Engineer: A methionine on one strand of the target offers the binder both its backbone and its greasy side chain. The target is the small subunit of acetolactate synthase 2 from Gammaproteobacteria: MKHQLSIVANNRSAVLERILRVVRHRGFELTAMSMPQVSGSQIQLALSVCGEYPITQLNKQLDKLIDVTDVTVQKAHQDALNAGRAAV

The starting design is an 80-residue minibinder: SSSIVSLNFEIIPEEDGSYNVIIRFRDSSGRTYRIRIRVSDGSVTIEEEAESVEGLGPDAYDYVRVIADDLFEFLRRRRR

Modelled complex:
Amino acid sequence: MKHQLSIVANNRSAVLERILRVVRHRGFELTAMSMPQVSGSQIQLALSVCGEYPITQLNKQLDKLIDVTDVTVQKAHQDALNAGRAAV
Amino acid sequence: SSSIVSLNFEIIPEEDGSYNVIIRFRDSSGRTYRIRIRVSDGSVTIEEEAESVEGLGPDAYDYVRVIADDLFEFLRRRRR
Repeated sequence: MKHQLSIVANNRSAVLERILRVVRHRGFELTAMSMPQVSGSQIQLALSVCGEYPITQLNKQLDKLIDVTDVTVQKAHQDALNAGRAAV
Repeated sequence: SSSIVSLNFEIIPEEDGSYNVIIRFRDSSGRTYRIRIRVSDGSVTIEEEAESVEGLGPDAYDYVRVIADDLFEFLRRRRR
């Protein structure tokens, strides 16, 4: 299953290394990476990942990292379950 | 003194377990750069450089290299 992550982080030494270590620890493959906005103080990071583990666990762990200020999942597995809940 | 304002990495796995990584980046002067790198177990090799990076300041070049090295280490470990 493919997911897109949008991450906002401080532009500090080793922040990418820490993010990628979490991605590896949670067992996701990385298929694309971009930094569409880089400044002296902040980066935007876009990751394309794939894997069979829960993306919510990756999201939670990334959100706890020092220097990471926001994590958003864009193409989360679309929720037939959520659609069922909304119908209830 | 140019600085980096954006980067993009396209990661292309190969059947032999190596990766081709295409790096596109833009500096603050509006110049764009494109580098193709092969990443395998024991090596990282520049295979194609579409634009010279000599106009890029040493700090900007080092920034790209540090970012790329983190990605390459991640990729090398996945293929063991």

How do they meet?

Analyst: All the structures and changes in binding here come from computation, with nothing measured. The binder's first strand pairs with the target's, making backbone hydrogen bonds from V5, L7 and F9 to target V38, M35 and that methionine, M33. The binder's helix lies against target L16, E17, L20 and R24.

Engineer: What does I11V do on the binder's first strand?

Analyst: The calculation strongly disfavors it. Isoleucine rests against target L30, T31 and A32, whereas the valine mutant cannot be placed reliably. The extra carbon may be needed to fill this spot.

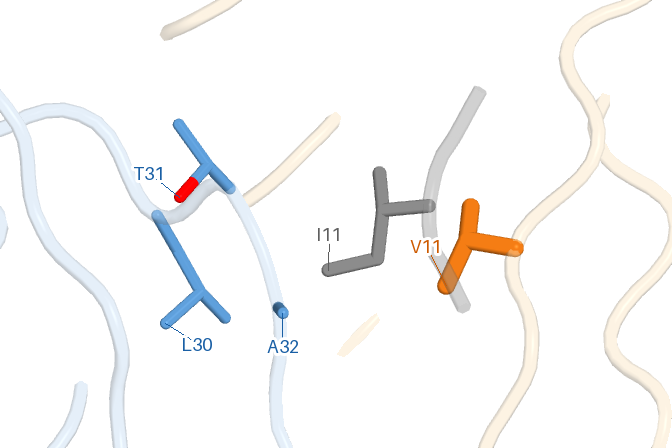
I11V near target L30, T31 and A32, with the old side chain gray, the new one orange and target residues blue. In every panel, a dashed line is a polar contact in that particular model; a bond that most other predictions lack is treated as absent in the text.

Engineer: And E14Q, further along that strand?

Analyst: The calculation is indifferent. Neither glutamate nor glutamine keeps a lasting contact with the target, so the charge probably matters little here.

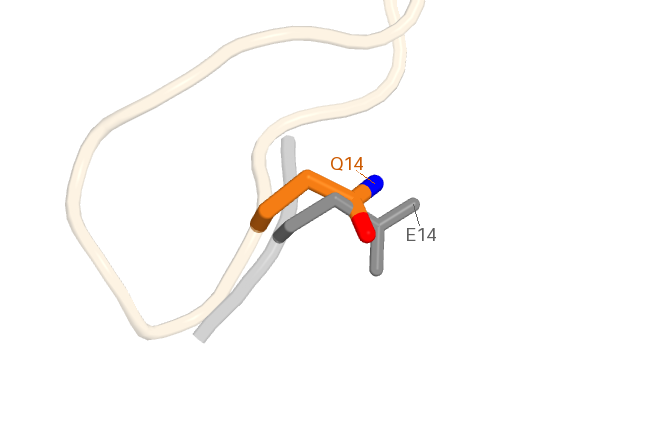
E14Q, with no target residue close enough to draw.

Engineer: What about I4K, in the loop before the strand?

Analyst: It is heavily disfavored. Isoleucine only grazes target V38, yet with lysine the complex has no dependable arrangement. So light a contact does not explain the result, though a charge may be unwelcome here.

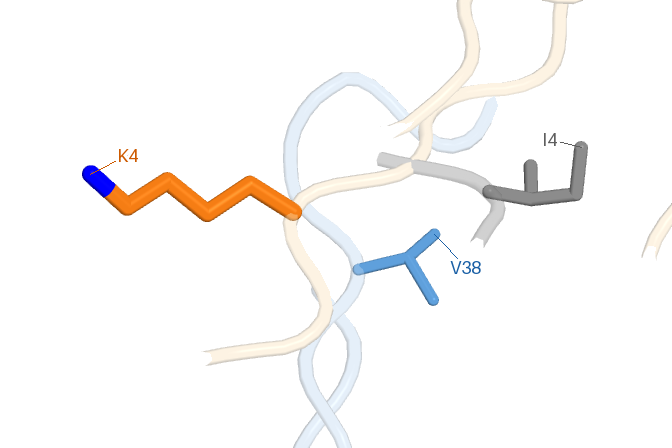
I4K laid onto the earlier design's pose, beside target V38.

Engineer: How does F9I fare in the paired strand?

Analyst: This mutant is disfavored. Isoleucine keeps phenylalanine's backbone bond and side-chain contact with target M33, while binder I11 loses touch with target A32. Branching next to the backbone may be an awkward fit.

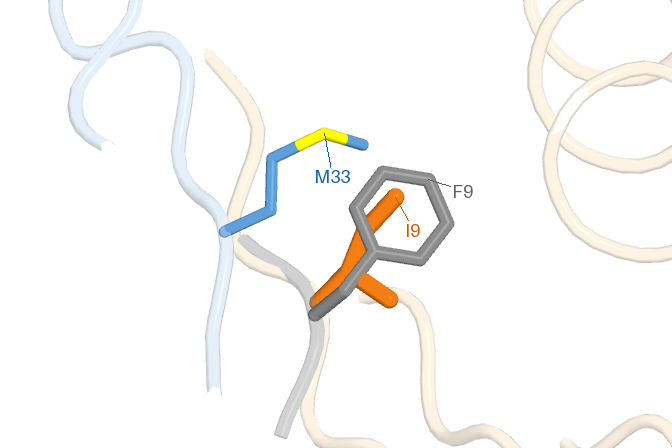
F9I beside target M33.

Engineer: What happens with L75I, in the binder's helix?

Analyst: The calculation disfavors it by a wide margin. Leucine merely brushes target R24, and the mutant has no trustworthy placement. Isoleucine generally suits helices less well, so the cause may lie within the binder.

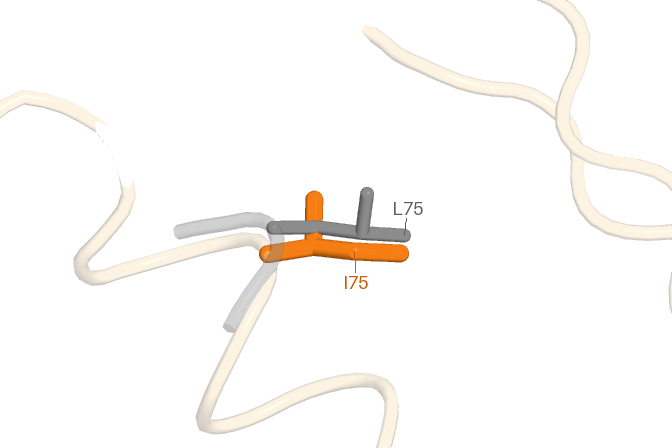
L75I, with no target residue near enough to show.

Engineer: And its neighbor, with F74W?

Analyst: That is strongly disfavored too. Phenylalanine nestles among target L20, V23, R24 and L30, but with tryptophan the docking becomes uncertain. The larger ring probably overfills the space.

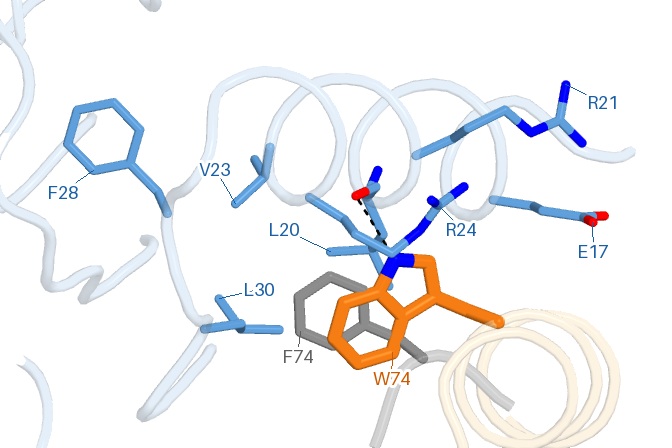
F74W among target residues including L20, V23, R24 and L30.

Engineer: Back on the strand, what does F9A do?

Analyst: It is favored by the calculation and becomes the best design so far. Alanine keeps the backbone bond to target M33 but gives up the ring's contact with it. Binder L7 also loses its side-chain contact with target M35, I11 its contact with A32, and F74 its hydrogen bond to R24. These losses do not explain the gain. Perhaps a very small side chain lets the chains settle together in a way that neither phenylalanine nor isoleucine allows.

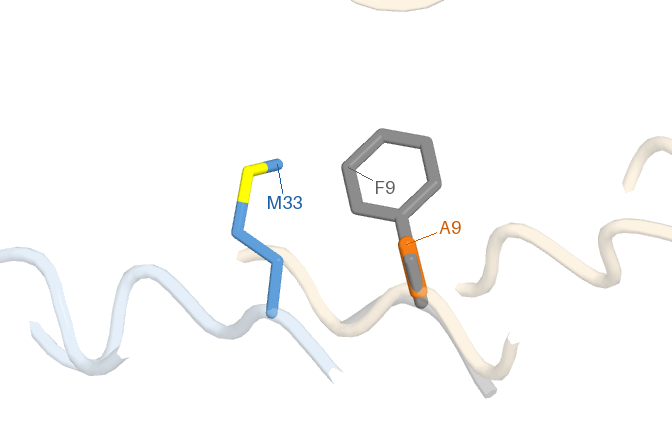
F9A beside target M33.

Engineer: With A9 carried forward, what about E10R next door?

Analyst: It comes out about even, so E10 stays. Both side chains only skim target T31, which may be why reversing the charge matters so little.

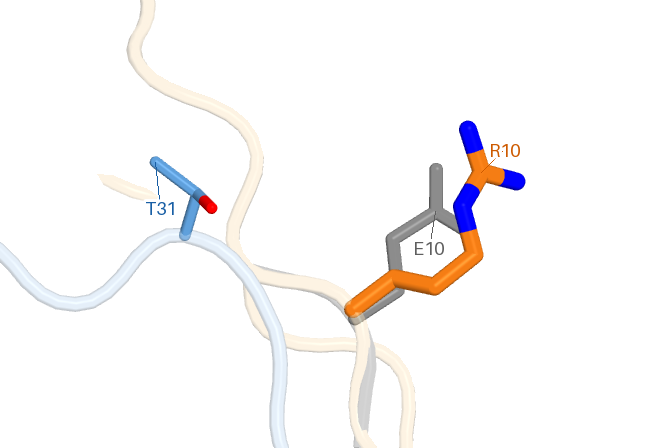
E10R near target T31.

Engineer: And I11N?

Analyst: The calculation comes down hard against it. In the best design so far, I11 lies against target L30 and T31 and makes a backbone bond to T31. With asparagine, no credible complex emerges. Taken with valine, this suggests a need for both bulk and nonpolar character.

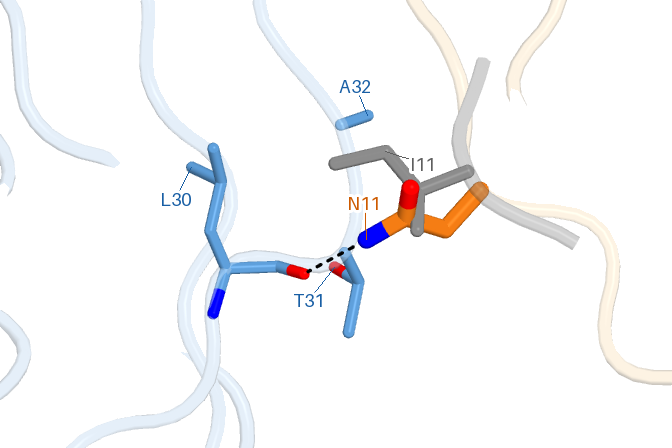
I11N near target L30, T31 and A32.

Engineer: What does D70H do in the helix?

Analyst: The calculation strongly favors it, making this the best design so far. Aspartate sits against target L16 and E17, close to the glutamate's negative charge. Histidine instead contacts target L20, R24 and L30, and hydrogen-bonds to R24 and the backbone of L20. Relief from repulsion and a ring that can both pack and bond probably contribute.

The surrounding contacts shift too. Binder L7 regains target M35, and binder Y19 bonds to target E29. Binder Y63 trades target N11 and V38 for L16, which binder I67 leaves.

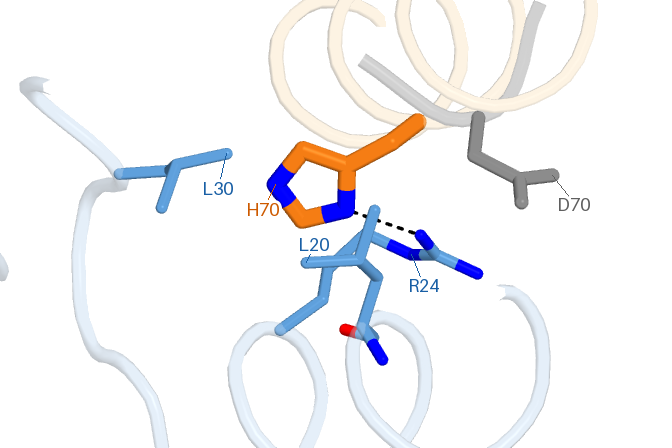
D70H with target L20, R24 and L30, the old binder laid onto the new pose.

Engineer: With A9 and H70 in place, how about V66T, a helical turn earlier?

Analyst: It is sharply disfavored. Valine leans on target L16 and E17, while threonine holds no stable contact. Binder Y63 leaves target L16 and M35, and the bond from Y19 to target E29 disappears. Gains elsewhere, including binder I67 reaching L16, do not compensate. A hydroxyl in place of a methyl probably suits the leucine surface poorly.

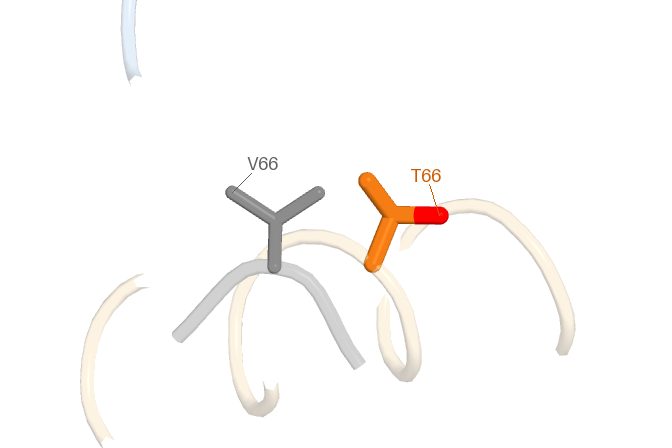
V66T, with the old binder laid onto the new pose and no target residue close enough to draw.

Engineer: What about R78K, near the end of the helix?

Analyst: The calculation has no real preference, and R78 stays. Arginine just reaches target E29 and lysine makes no persistent contact, so that touch seems dispensable.

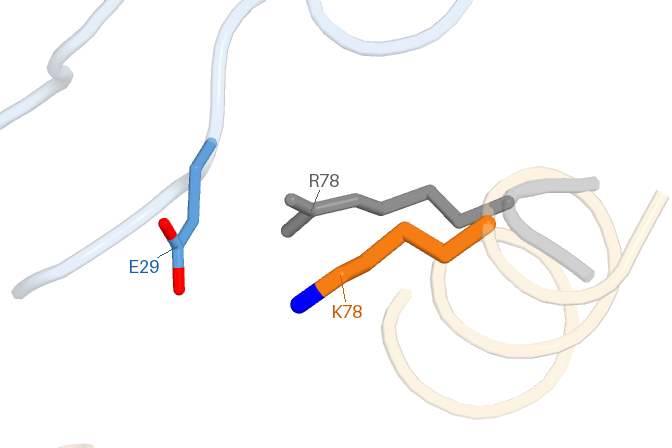
R78K near target E29.

Engineer: And I67Y, also in the helix?

Analyst: This replacement is strongly disfavored. Isoleucine sits against target M33, and the tyrosine mutant cannot be docked with any certainty. A long ring with a polar tip probably crowds this nonpolar patch.

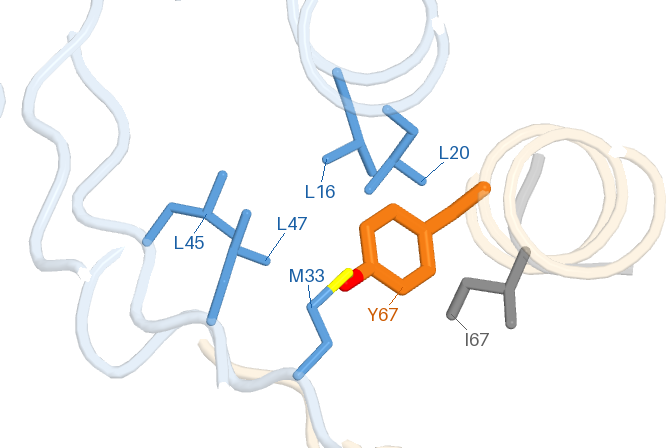
I67Y laid onto the earlier design's pose, among target L16, L20, M33, L45 and L47.

Engineer: How does S6A do, early in the first strand?

Analyst: The calculation disfavors it. Both residues touch target P36, and binder I11 even regains its backbone bond to target T31, so the contacts leave the loss unexplained.

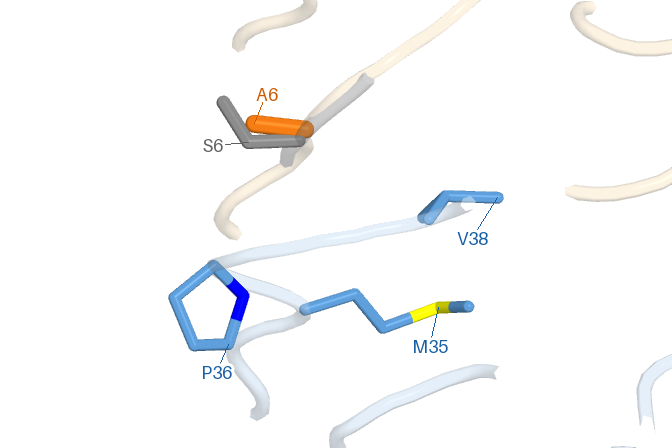
S6A near target M35, P36 and V38.

Engineer: And N8T, on the same strand?

Analyst: It is neither favored nor disfavored, and N8 stays. Asparagine and threonine both rest on target S34, which seems to accept either small polar partner.

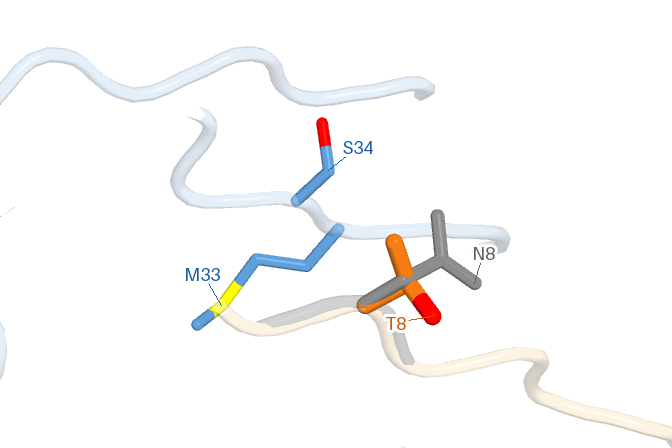
N8T beside target M33 and S34.

Engineer: What does H70S do?

Analyst: It is heavily disfavored by the calculation. Serine touches only target L16, losing histidine's packing and its hydrogen bonds to L20 and R24. Binder Y63 returns to target N11 and V38, while L7 loses its side-chain contact with target M35 and Y19 its bond to E29. Serine also lacks aspartate's charge, so removing repulsion alone is unlikely to account for histidine's advantage.

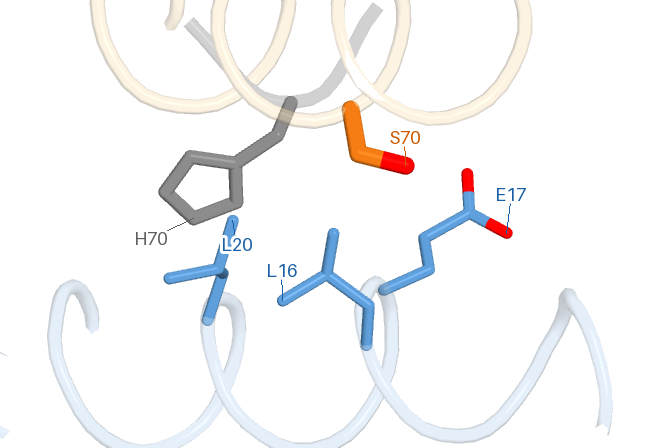
H70S with target L16, E17 and L20, the old binder laid onto the new pose.

Engineer: And V66I?

Analyst: The calculation rates it about level, so V66 stays. Isoleucine keeps valine's contacts with target L16 and E17, although binder H70 loses its bond to the backbone of target L20. Given the threonine result, nonpolar character seems to matter more here than exact size.

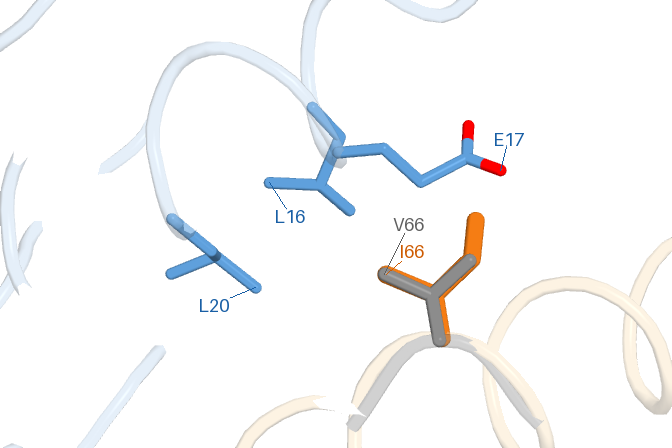
V66I beside target L16, E17 and L20.

Engineer: Which design comes out best overall?

Analyst: F9A+D70H, which has a confidently modelled interface and is strongly favored over the start: SSSIVSLNAEIIPEEDGSYNVIIRFRDSSGRTYRIRIRVSDGSVTIEEEAESVEGLGPDAYDYVRVIADHLFEFLRRRRR

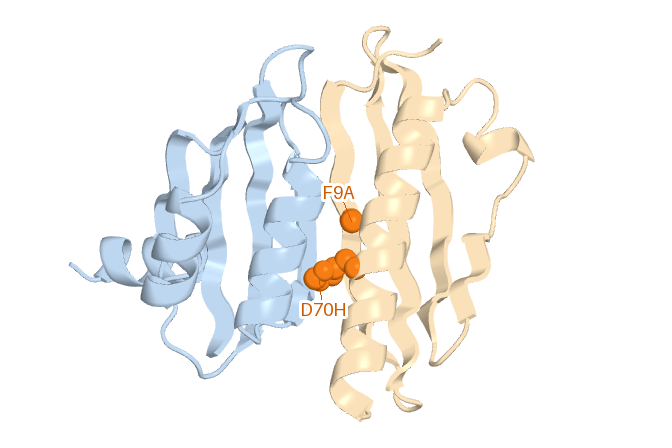
The final complex, with the target pale blue, the binder pale orange and the side chains that differ from the start as orange spheres.

Engineer: So what does this target want from a binder?

Analyst: The predictions favor a paired strand with a helix alongside it. Binder V5, L7 and A9 supply backbone bonds to target V38, M35 and M33. Position 9 does best with alanine, which touches M33 in the final model. Position 11 favors isoleucine against target L30 and T31, and position 6 prefers serine to alanine.

On the helix, the predictions favor histidine at 70, packing and hydrogen-bonding around target L20 and R24. Valine or isoleucine at 66 covers target L16, with binder Y63 beside it, while binder I67 meets target M33 and F74 lies against target R24. Binder positions 8, 10, 14 and 78 tolerate the polar replacements tried.

The calculation argues against aspartate or serine at 70, threonine at 66, larger aromatics at 67 or 74, and shorter or polar side chains at 11. It also favors keeping binder I4 and L75, even though they hardly meet the target.